Interviewer: The starting design is a 63-residue minibinder against a cohesin domain-containing protein from Pseudomonadota.

The target sequence is: MIKQLKAAIAGIALYAASGVADAAIDLHFAPLNQTADTIEIGLSISGLGDAALGTYDFNIQFESTHLAFAGVAFGDPVLGNELDVFNLGGNSVAADLLAPGVLNLFESSLDDAADLQALQADSFMLAVIRFNVLRSGSSELDLLINSLADAGGDGLSANTAQLTVNPVAAVPLPGMFWPMVGGFWVVFKRRRG

The binder starts as: MKTKAQKELEESKERFKKRMDKFLENMKKNYSPEQAELRYNQYMKAIDEYYEKLLAAIKAAEQ

Computed backbone of the complex, before any changes:
Amino acid sequence: MIKQLKAAIAGIALYAASGVADAAIDLHFAPLNQTADTIEIGLSISGLGDAALGTYDFNIQFESTHLAFAGVAFGDPVLGNELDVFNLGGNSVAADLLAPGVLNLFESSLDDAADLQALQADSFMLAVIRFNVLRSGSSELDLLINSLADAGGDGLSANTAQLTVNPVAAVPLPGMFWPMVGGFWVVFKRRRG
Amino acid sequence: MKTKAQKELEESKERFKKRMDKFLENMKKNYSPEQAELRYNQYMKAIDEYYEKLLAAIKAAEQ
Repeated sequence: MIKQLKAAIAGIALYAASGVADAAIDLHFAPLNQTADTIEIGLSISGLGDAALGTYDFNIQFESTHLAFAGVAFGDPVLGNELDVFNLGGNSVAADLLAPGVLNLFESSLDDAADLQALQADSFMLAVIRFNVLRSGSSELDLLINSLADAGGDGLSANTAQLTVNPVAAVPLPGMFWPMVGGFWVVFKRRRG
Repeated sequence: MKTKAQKELEESKERFKKRMDKFLENMKKNYSPEQAELRYNQYMKAIDEYYEKLLAAIKAAEQ
């Protein structure tokens, strides 16, 4: 009885939170490109509605026996970065491996809140994450939201992202044939003595 | 005496600091105090460097 009642109450609260207080904001992983040796994953946000994204801090968990972090490009390589709405480098970014299989991504816009609200789309790509494939087979990417904040610095609630990737053996294509376009690539730098 | 451009840059930096203060409070809900402070200091150092570069560029253009 109590467990069934708690499940019903949790279900009602979940509907109210997703349907009344805010537009449903979703974070998504999508595979963008895959070779035998590399996979590129897009991270996107949607459902912002009238809200503008100002700052995010995420942990991305991945299977370090299967994938090695190789770099990140913040924003959309074709469309630009919606946290830098004038394309003037008005954003601060960081990418850090906190532990094997735990990537931290941070980005904060330096654009004024009014400009973000006037110019930012309600759905866009946040980053492209590159991994080297160490071992074929199924593995999972999971996103943990450490913080997500609007253009004024107030917290946003979002549904998190996950994706199962399954790199398969393929005949290698000659080099990388799609160009790196606009935006900054933050490549993980190994600390060495 | 600060020029109009220099004053606008200071105001922009102050608005950004207020945004980051709110963001730090949100981070404290998910991080240990030590980790939250470490990340805040890392981010504010990058911002100080960015605004110093902008200020230098403004002063150079005003000569």

How does it sit?

Designer: It lays two helices against the target's strands and loops. On the first, Phe23 rests on the strands, while Arg15, Arg19 and Lys22 make polar contacts around target Asp112 and Gly152. The second reaches target Asn104, Phe106 and Leu110. All structures here, and all verdicts on whether binding rises, falls or holds, are computed rather than measured.

Interviewer: What does the binder mutation p.Arg39Tyr do?

Designer: Arg39, on the second helix, hydrogen-bonds to target Asn104. The mutation is disfavored by the calculation, so the starting design remains the baseline, the best so far. No reliable pose emerges, but a rigid ring may be a poor substitute for a flexible, charged side chain.

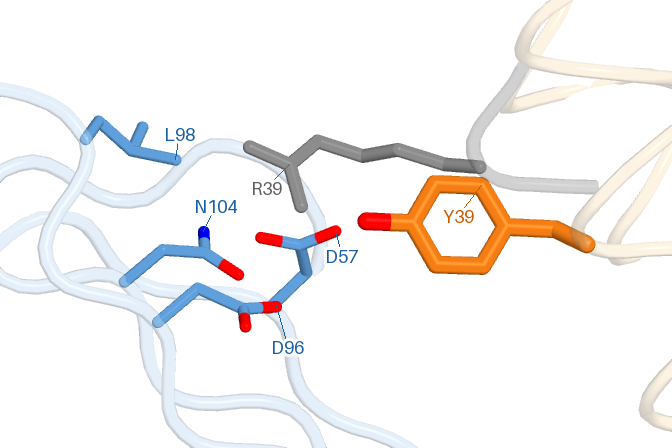
Binder p.Arg39Tyr, with the old side chain gray, the new one orange, and target Asp57, Asp96, Leu98 and Asn104 blue. Dashes in these pictures mark polar contacts in a single prediction; some don't hold up in repeat predictions, and the text doesn't count them.

Interviewer: And p.Met27Leu, on the first helix?

Designer: Met27 only grazes target Asp57 and Ser147. Predicted binding is about the same, and methionine stays. The variant's placement is uncertain, so its contacts offer no explanation.

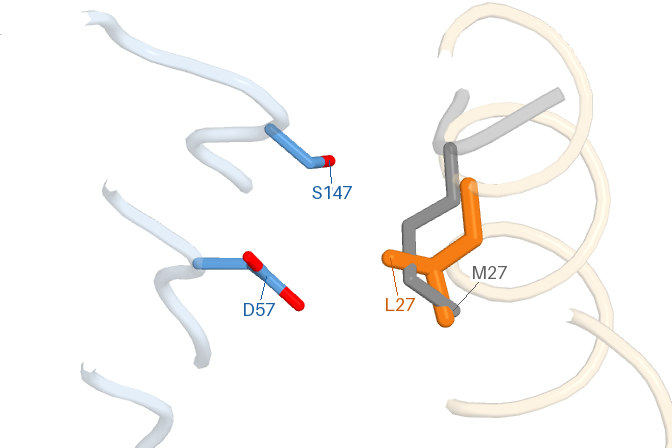
Binder p.Met27Leu beside target Asp57 and Ser147.

Interviewer: What about p.Tyr31Gln, in the loop between the helices?

Designer: Tyr31 hydrogen-bonds to target Asp57, Asn104 and Asn146. The variant is predicted to bind more tightly and becomes the baseline. Gln31 itself just brushes target Asn146, but binder Tyr43 gains contacts with target Asp57 and Asn104, and binder Ile47 with target Ser92. Removing the ring may let the second helix settle differently.

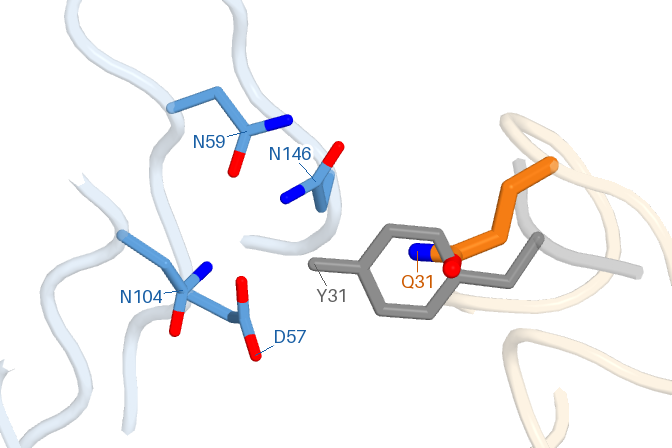
Binder p.Tyr31Gln with target Asp57, Asn59, Asn104 and Asn146.

Interviewer: How does the neighboring p.Asn30Asp fare?

Designer: Asn30, on the first helix, lies against target Asn146 and hydrogen-bonds to its backbone. The mutation is predicted to impair binding and is dropped. Asp30 loses that bond and hardly reaches the residue. A likely reason is that asparagine's amide can donate a hydrogen bond, whereas aspartate's carboxylate cannot.

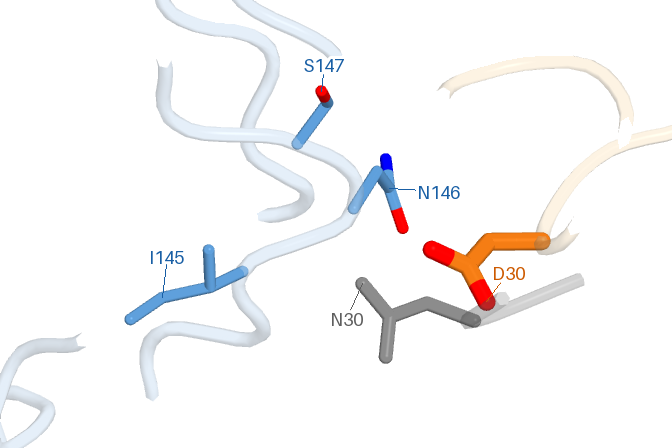
Binder p.Asn30Asp near target Ile145, Asn146 and Ser147.

Interviewer: What happens with p.Phe23His?

Designer: Phe23 covers a patch of target strands formed by Thr55, Tyr56, Asp57, Phe106, Ser147 and Ala149. The variant is predicted to bind far more weakly, so the baseline stands. There is no dependable pose to inspect, though burying a polar ring without suitable hydrogen-bond partners could be costly.

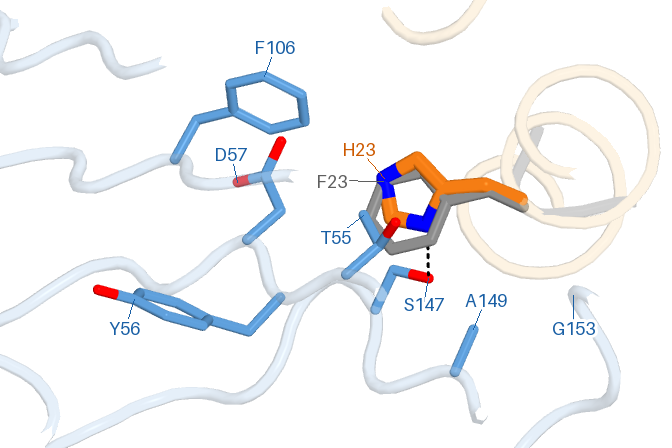
Binder p.Phe23His with target residues including Thr55, Phe106 and Ala149.

Interviewer: And p.Tyr43Thr, on the second helix?

Designer: Tyr43 hydrogen-bonds to target Asp57 and Asn104 and leans on target Phe106. The mutation is strongly favored by the calculation and is carried forward. The binder shifts: its Thr43 and Gln42 both hydrogen-bond to target Ser92, and its Arg39 meets target Phe106, which binder Met20 leaves. The smaller side chain seems to permit a better overall fit.

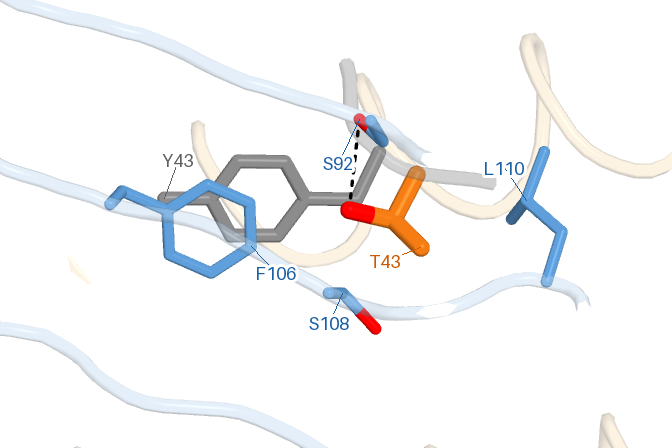
Binder p.Tyr43Thr near target Ser92 and Phe106, with the old binder laid onto the new pose.

Interviewer: What comes of pairing p.Asn26Leu with p.Ala57Leu?

Designer: Asn26, on the first helix, hydrogen-bonds to the backbone of target Gly153, while binder Ala57, on the second, has no lasting contact. The pair is predicted to improve binding, and both join the baseline. Leu26 rests on target Ser147 and Leu57 grazes target Leu88, although binder Phe23 leaves target Phe106. Added nonpolar contact may help, but neither mutation can be credited alone.

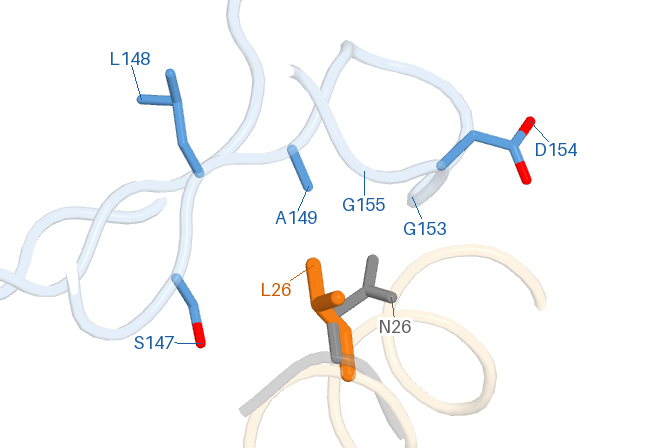
Binder p.Asn26Leu near target Ser147, Ala149 and Gly153.

Interviewer: How about p.Ile47Val with p.Lys53Met, both on the second helix?

Designer: Ile47 sits against target Leu110, and Lys53 hydrogen-bonds to the backbone of target Leu88. The calculation finds little difference, so neither is kept. Val47 still reaches Leu110, while Met53 only skims Leu88. This suggests that the lysine's bond is dispensable in this pairing.

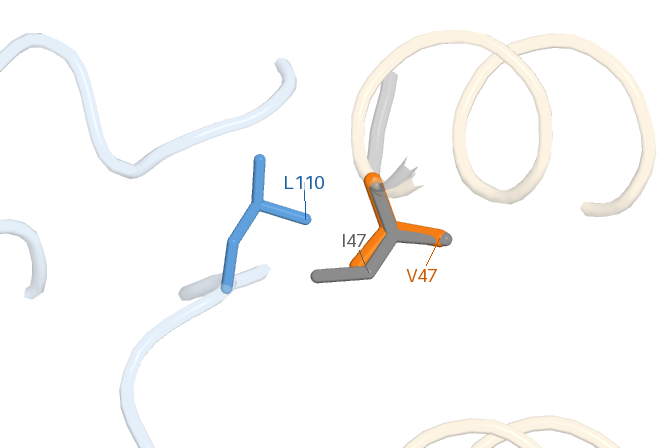
Binder p.Ile47Val beside target Leu110.

Interviewer: What do p.Arg15Lys and p.Arg19Leu do together?

Designer: Arg15 forms a salt bridge with target Asp112, and Arg19 hydrogen-bonds to the target backbone at Ser109, Asp111 and Ala151. The pair is heavily disfavored by the calculation, and both arginines stay. Lys15 has no stable contact, and Leu19 merely lies against target Gly152. Binder Tyr50 also loses its bond to target Asp111. Losing these polar links together plausibly explains the drop, though the trial cannot divide the blame.

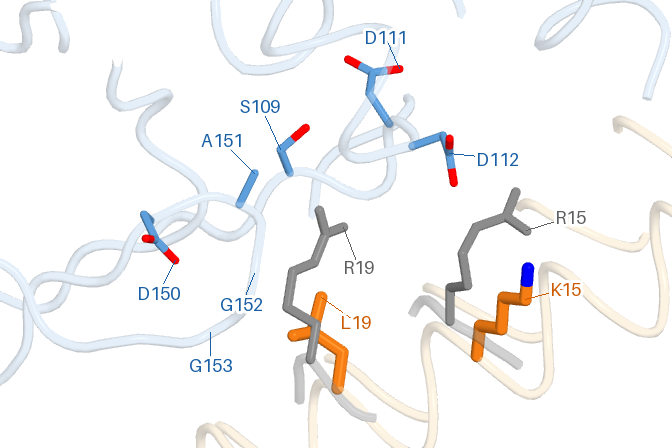
Binder p.Arg15Lys and p.Arg19Leu with target Ser109, Asp111, Asp112 and Ala151.

Interviewer: And p.Leu26Met with p.Tyr50Lys?

Designer: Leu26 touches target Ser147. Tyr50, on the second helix, spreads over target Leu88, Gly89, Gly90 and Leu110 and hydrogen-bonds to Asp111. This variant is predicted to bind more weakly and is set aside. Met26 extends to target Ala149 and Gly155, but Lys50 makes only a backbone hydrogen bond to target Leu110. The missing aromatic face may be the cost, although neither mutation is isolated.

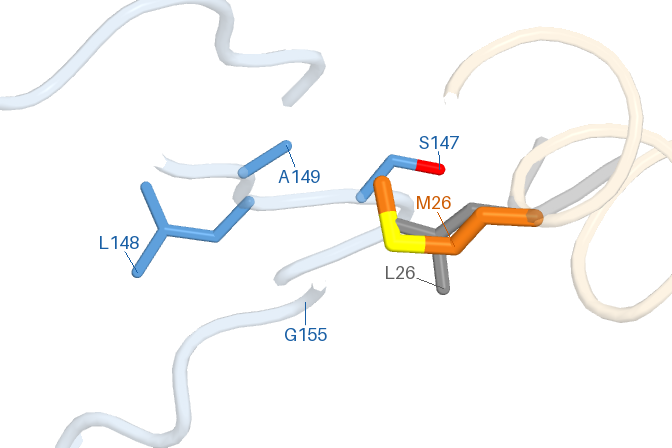
Binder p.Leu26Met with target Ser147, Leu148, Ala149 and Gly155.

Interviewer: What if p.Gln31Tyr puts tyrosine back in the loop?

Designer: Gln31 now hydrogen-bonds to target Asp57 and rests against Asn146. Predicted binding is essentially unchanged, so glutamine remains. Tyr31 keeps the Asn146 contact and bonds to target Asn59, while the first helix gains some contacts and loses others. Glutamine's earlier advantage apparently depends on its surroundings, which have since changed.

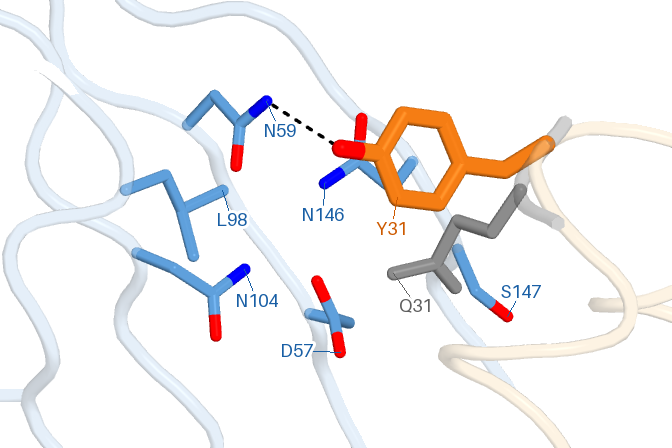
Binder p.Gln31Tyr near target Asp57, Asn59 and Asn146.

Interviewer: How does the trial of p.Phe16Val with p.Phe23Val turn out?

Designer: Both are on the first helix, with Phe16 against target Leu110 and Phe23 against target Thr55, Ser147 and Ala149. The variant is predicted to bind more tightly and becomes the baseline. Val16 retains Leu110, and Val23 retains Thr55. Binder Ser12 gains contact with target Asp112, and binder Lys22 and Tyr51 bond to the target backbone at Gly152 and Leu110, respectively. Smaller side chains may let these neighbors approach. Given the histidine result, nonpolar character may matter more than size at position 23.

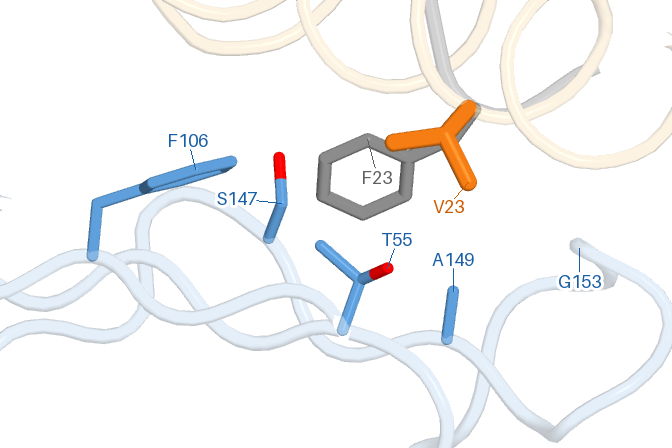
Binder p.Phe23Val with target Thr55, Phe106, Ser147 and Ala149.

Interviewer: What about p.Arg15His with p.Gln31Leu?

Designer: Arg15 pairs with target Asp112, while Gln31 hydrogen-bonds to target Asp57 and Ser147 and touches Asn146. The calculation is roughly neutral, leaving the baseline in place. His15 hydrogen-bonds to Asp112, and Leu31 stays against Asn146. Keeping those partners may be enough, even without the salt bridge or glutamine's bonds.

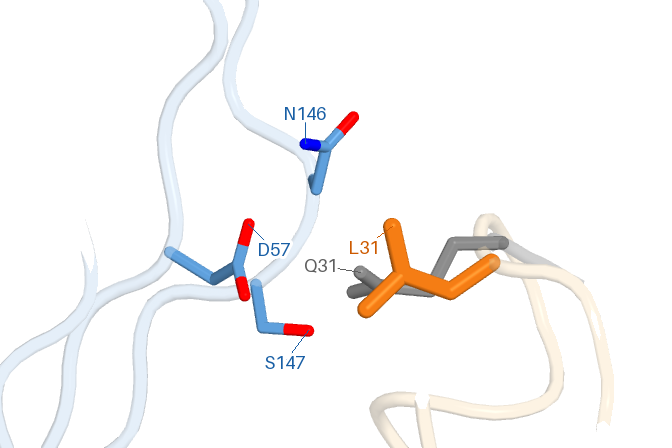
Binder p.Gln31Leu beside target Asp57, Asn146 and Ser147.

Interviewer: And p.Arg19Met with p.Leu24Tyr, both on the first helix?

Designer: Arg19 still bonds to the target backbone at Ser109, Asp111 and Ala151 and lies along the Gly152 loop. Leu24 has no regular target partner. Predicted binding holds about level, and neither mutation is adopted. Met19 touches only target Gly152, and Tyr24 finds no lasting contact. The contacts do not explain why losing those bonds costs so little. Binder Arg15 is intact here, unlike in the Leu19 variant, which could matter.

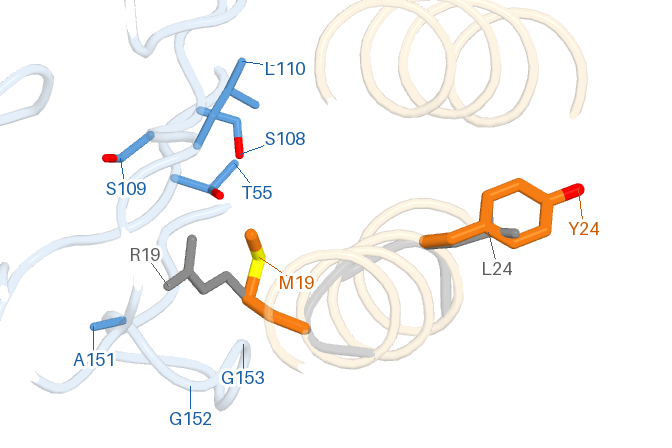
Binder p.Arg19Met and p.Leu24Tyr with target Ser109, Ala151 and Gly152.

Interviewer: What does p.Arg39Ala do?

Designer: In this baseline, Arg39 forms a salt bridge with target Asp96, hydrogen-bonds to Asn104 and lies against Phe106. The mutation is predicted to impair binding severely, so arginine stays. The variant cannot be placed with confidence, but alanine presumably lacks the reach and polar end that this site favors.

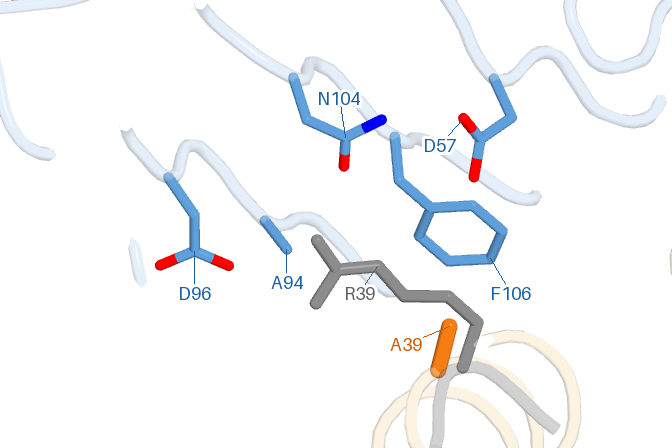
Binder p.Arg39Ala near target Asp96, Asn104 and Phe106, with the variant laid onto the earlier design's pose.

Interviewer: How about p.Arg15Gln with p.Leu26Tyr?

Designer: Arg15 has its salt bridge to target Asp112, and Leu26 now touches target Gly155. The variant is predicted to bind about equally well and is not carried forward. Gln15 lies against Asp112 and bonds to the backbone of target Ala113, while Tyr26 covers target Ser147, Ala149 and Gly155. These contacts may offset the lost charge pair.

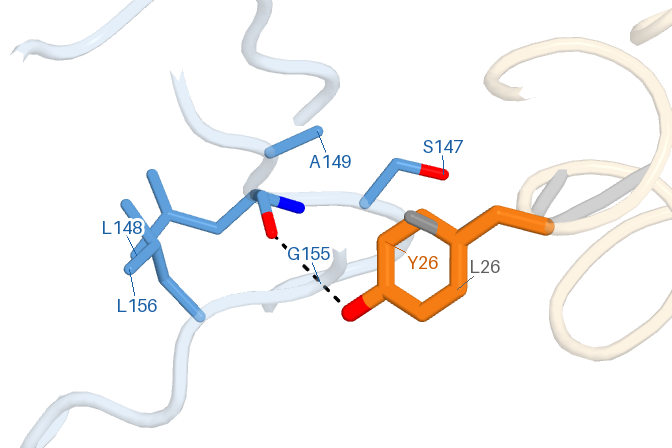
Binder p.Leu26Tyr near target Ser147, Ala149 and Gly155.

Interviewer: Which design ranks best overall?

Designer: The one carrying p.Phe16Val, p.Phe23Val, p.Asn26Leu, p.Tyr31Gln, p.Tyr43Thr and p.Ala57Leu, which is predicted to bind far more tightly than the start.

Its sequence is: MKTKAQKELEESKERVKKRMDKVLELMKKNQSPEQAELRYNQTMKAIDEYYEKLLALIKAAEQ

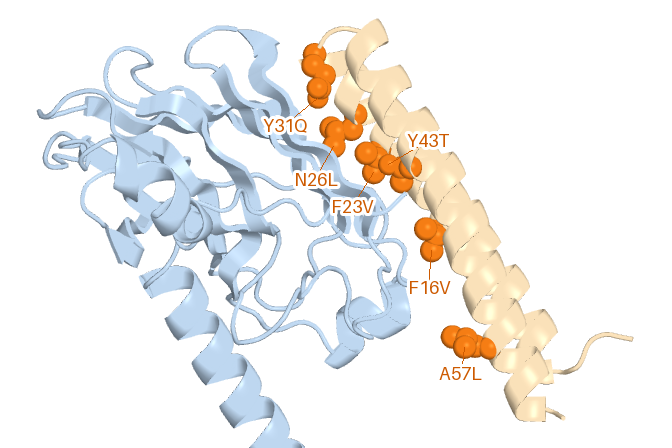
The whole final complex, with the target pale blue, the binder pale orange, and side chains that differ from the start as orange spheres.

Interviewer: So what does this target want from a binder?

Designer: The clearest evidence comes from single mutations. The predictions favor arginine at binder position 39, facing target Asp96, Asn104 and Phe106, and a compact threonine at 43, beside target Ser92. They also favor an amide at 30 that can bond to the backbone of target Asn146.

Paired mutations give less certain support to small nonpolar side chains at binder positions 16 and 23, against target Leu110 and Thr55, to leucines at 26 and 57, and to tyrosine at 50, across the target's loops. Binder position 31 accepts several side chains in the later designs, and 15 tolerates polar replacements that still reach target Asp112.

In the binder, the predictions argue against tyrosine or alanine at 39, histidine at 23, aspartate at 30, lysine at 50 alongside methionine at 26, and giving up the polar contacts of Arg15 and Arg19 together. More broadly, they favor the fit of the whole binder over the contacts of any one residue, since even a well-connected aromatic ring can be worth trading for something smaller.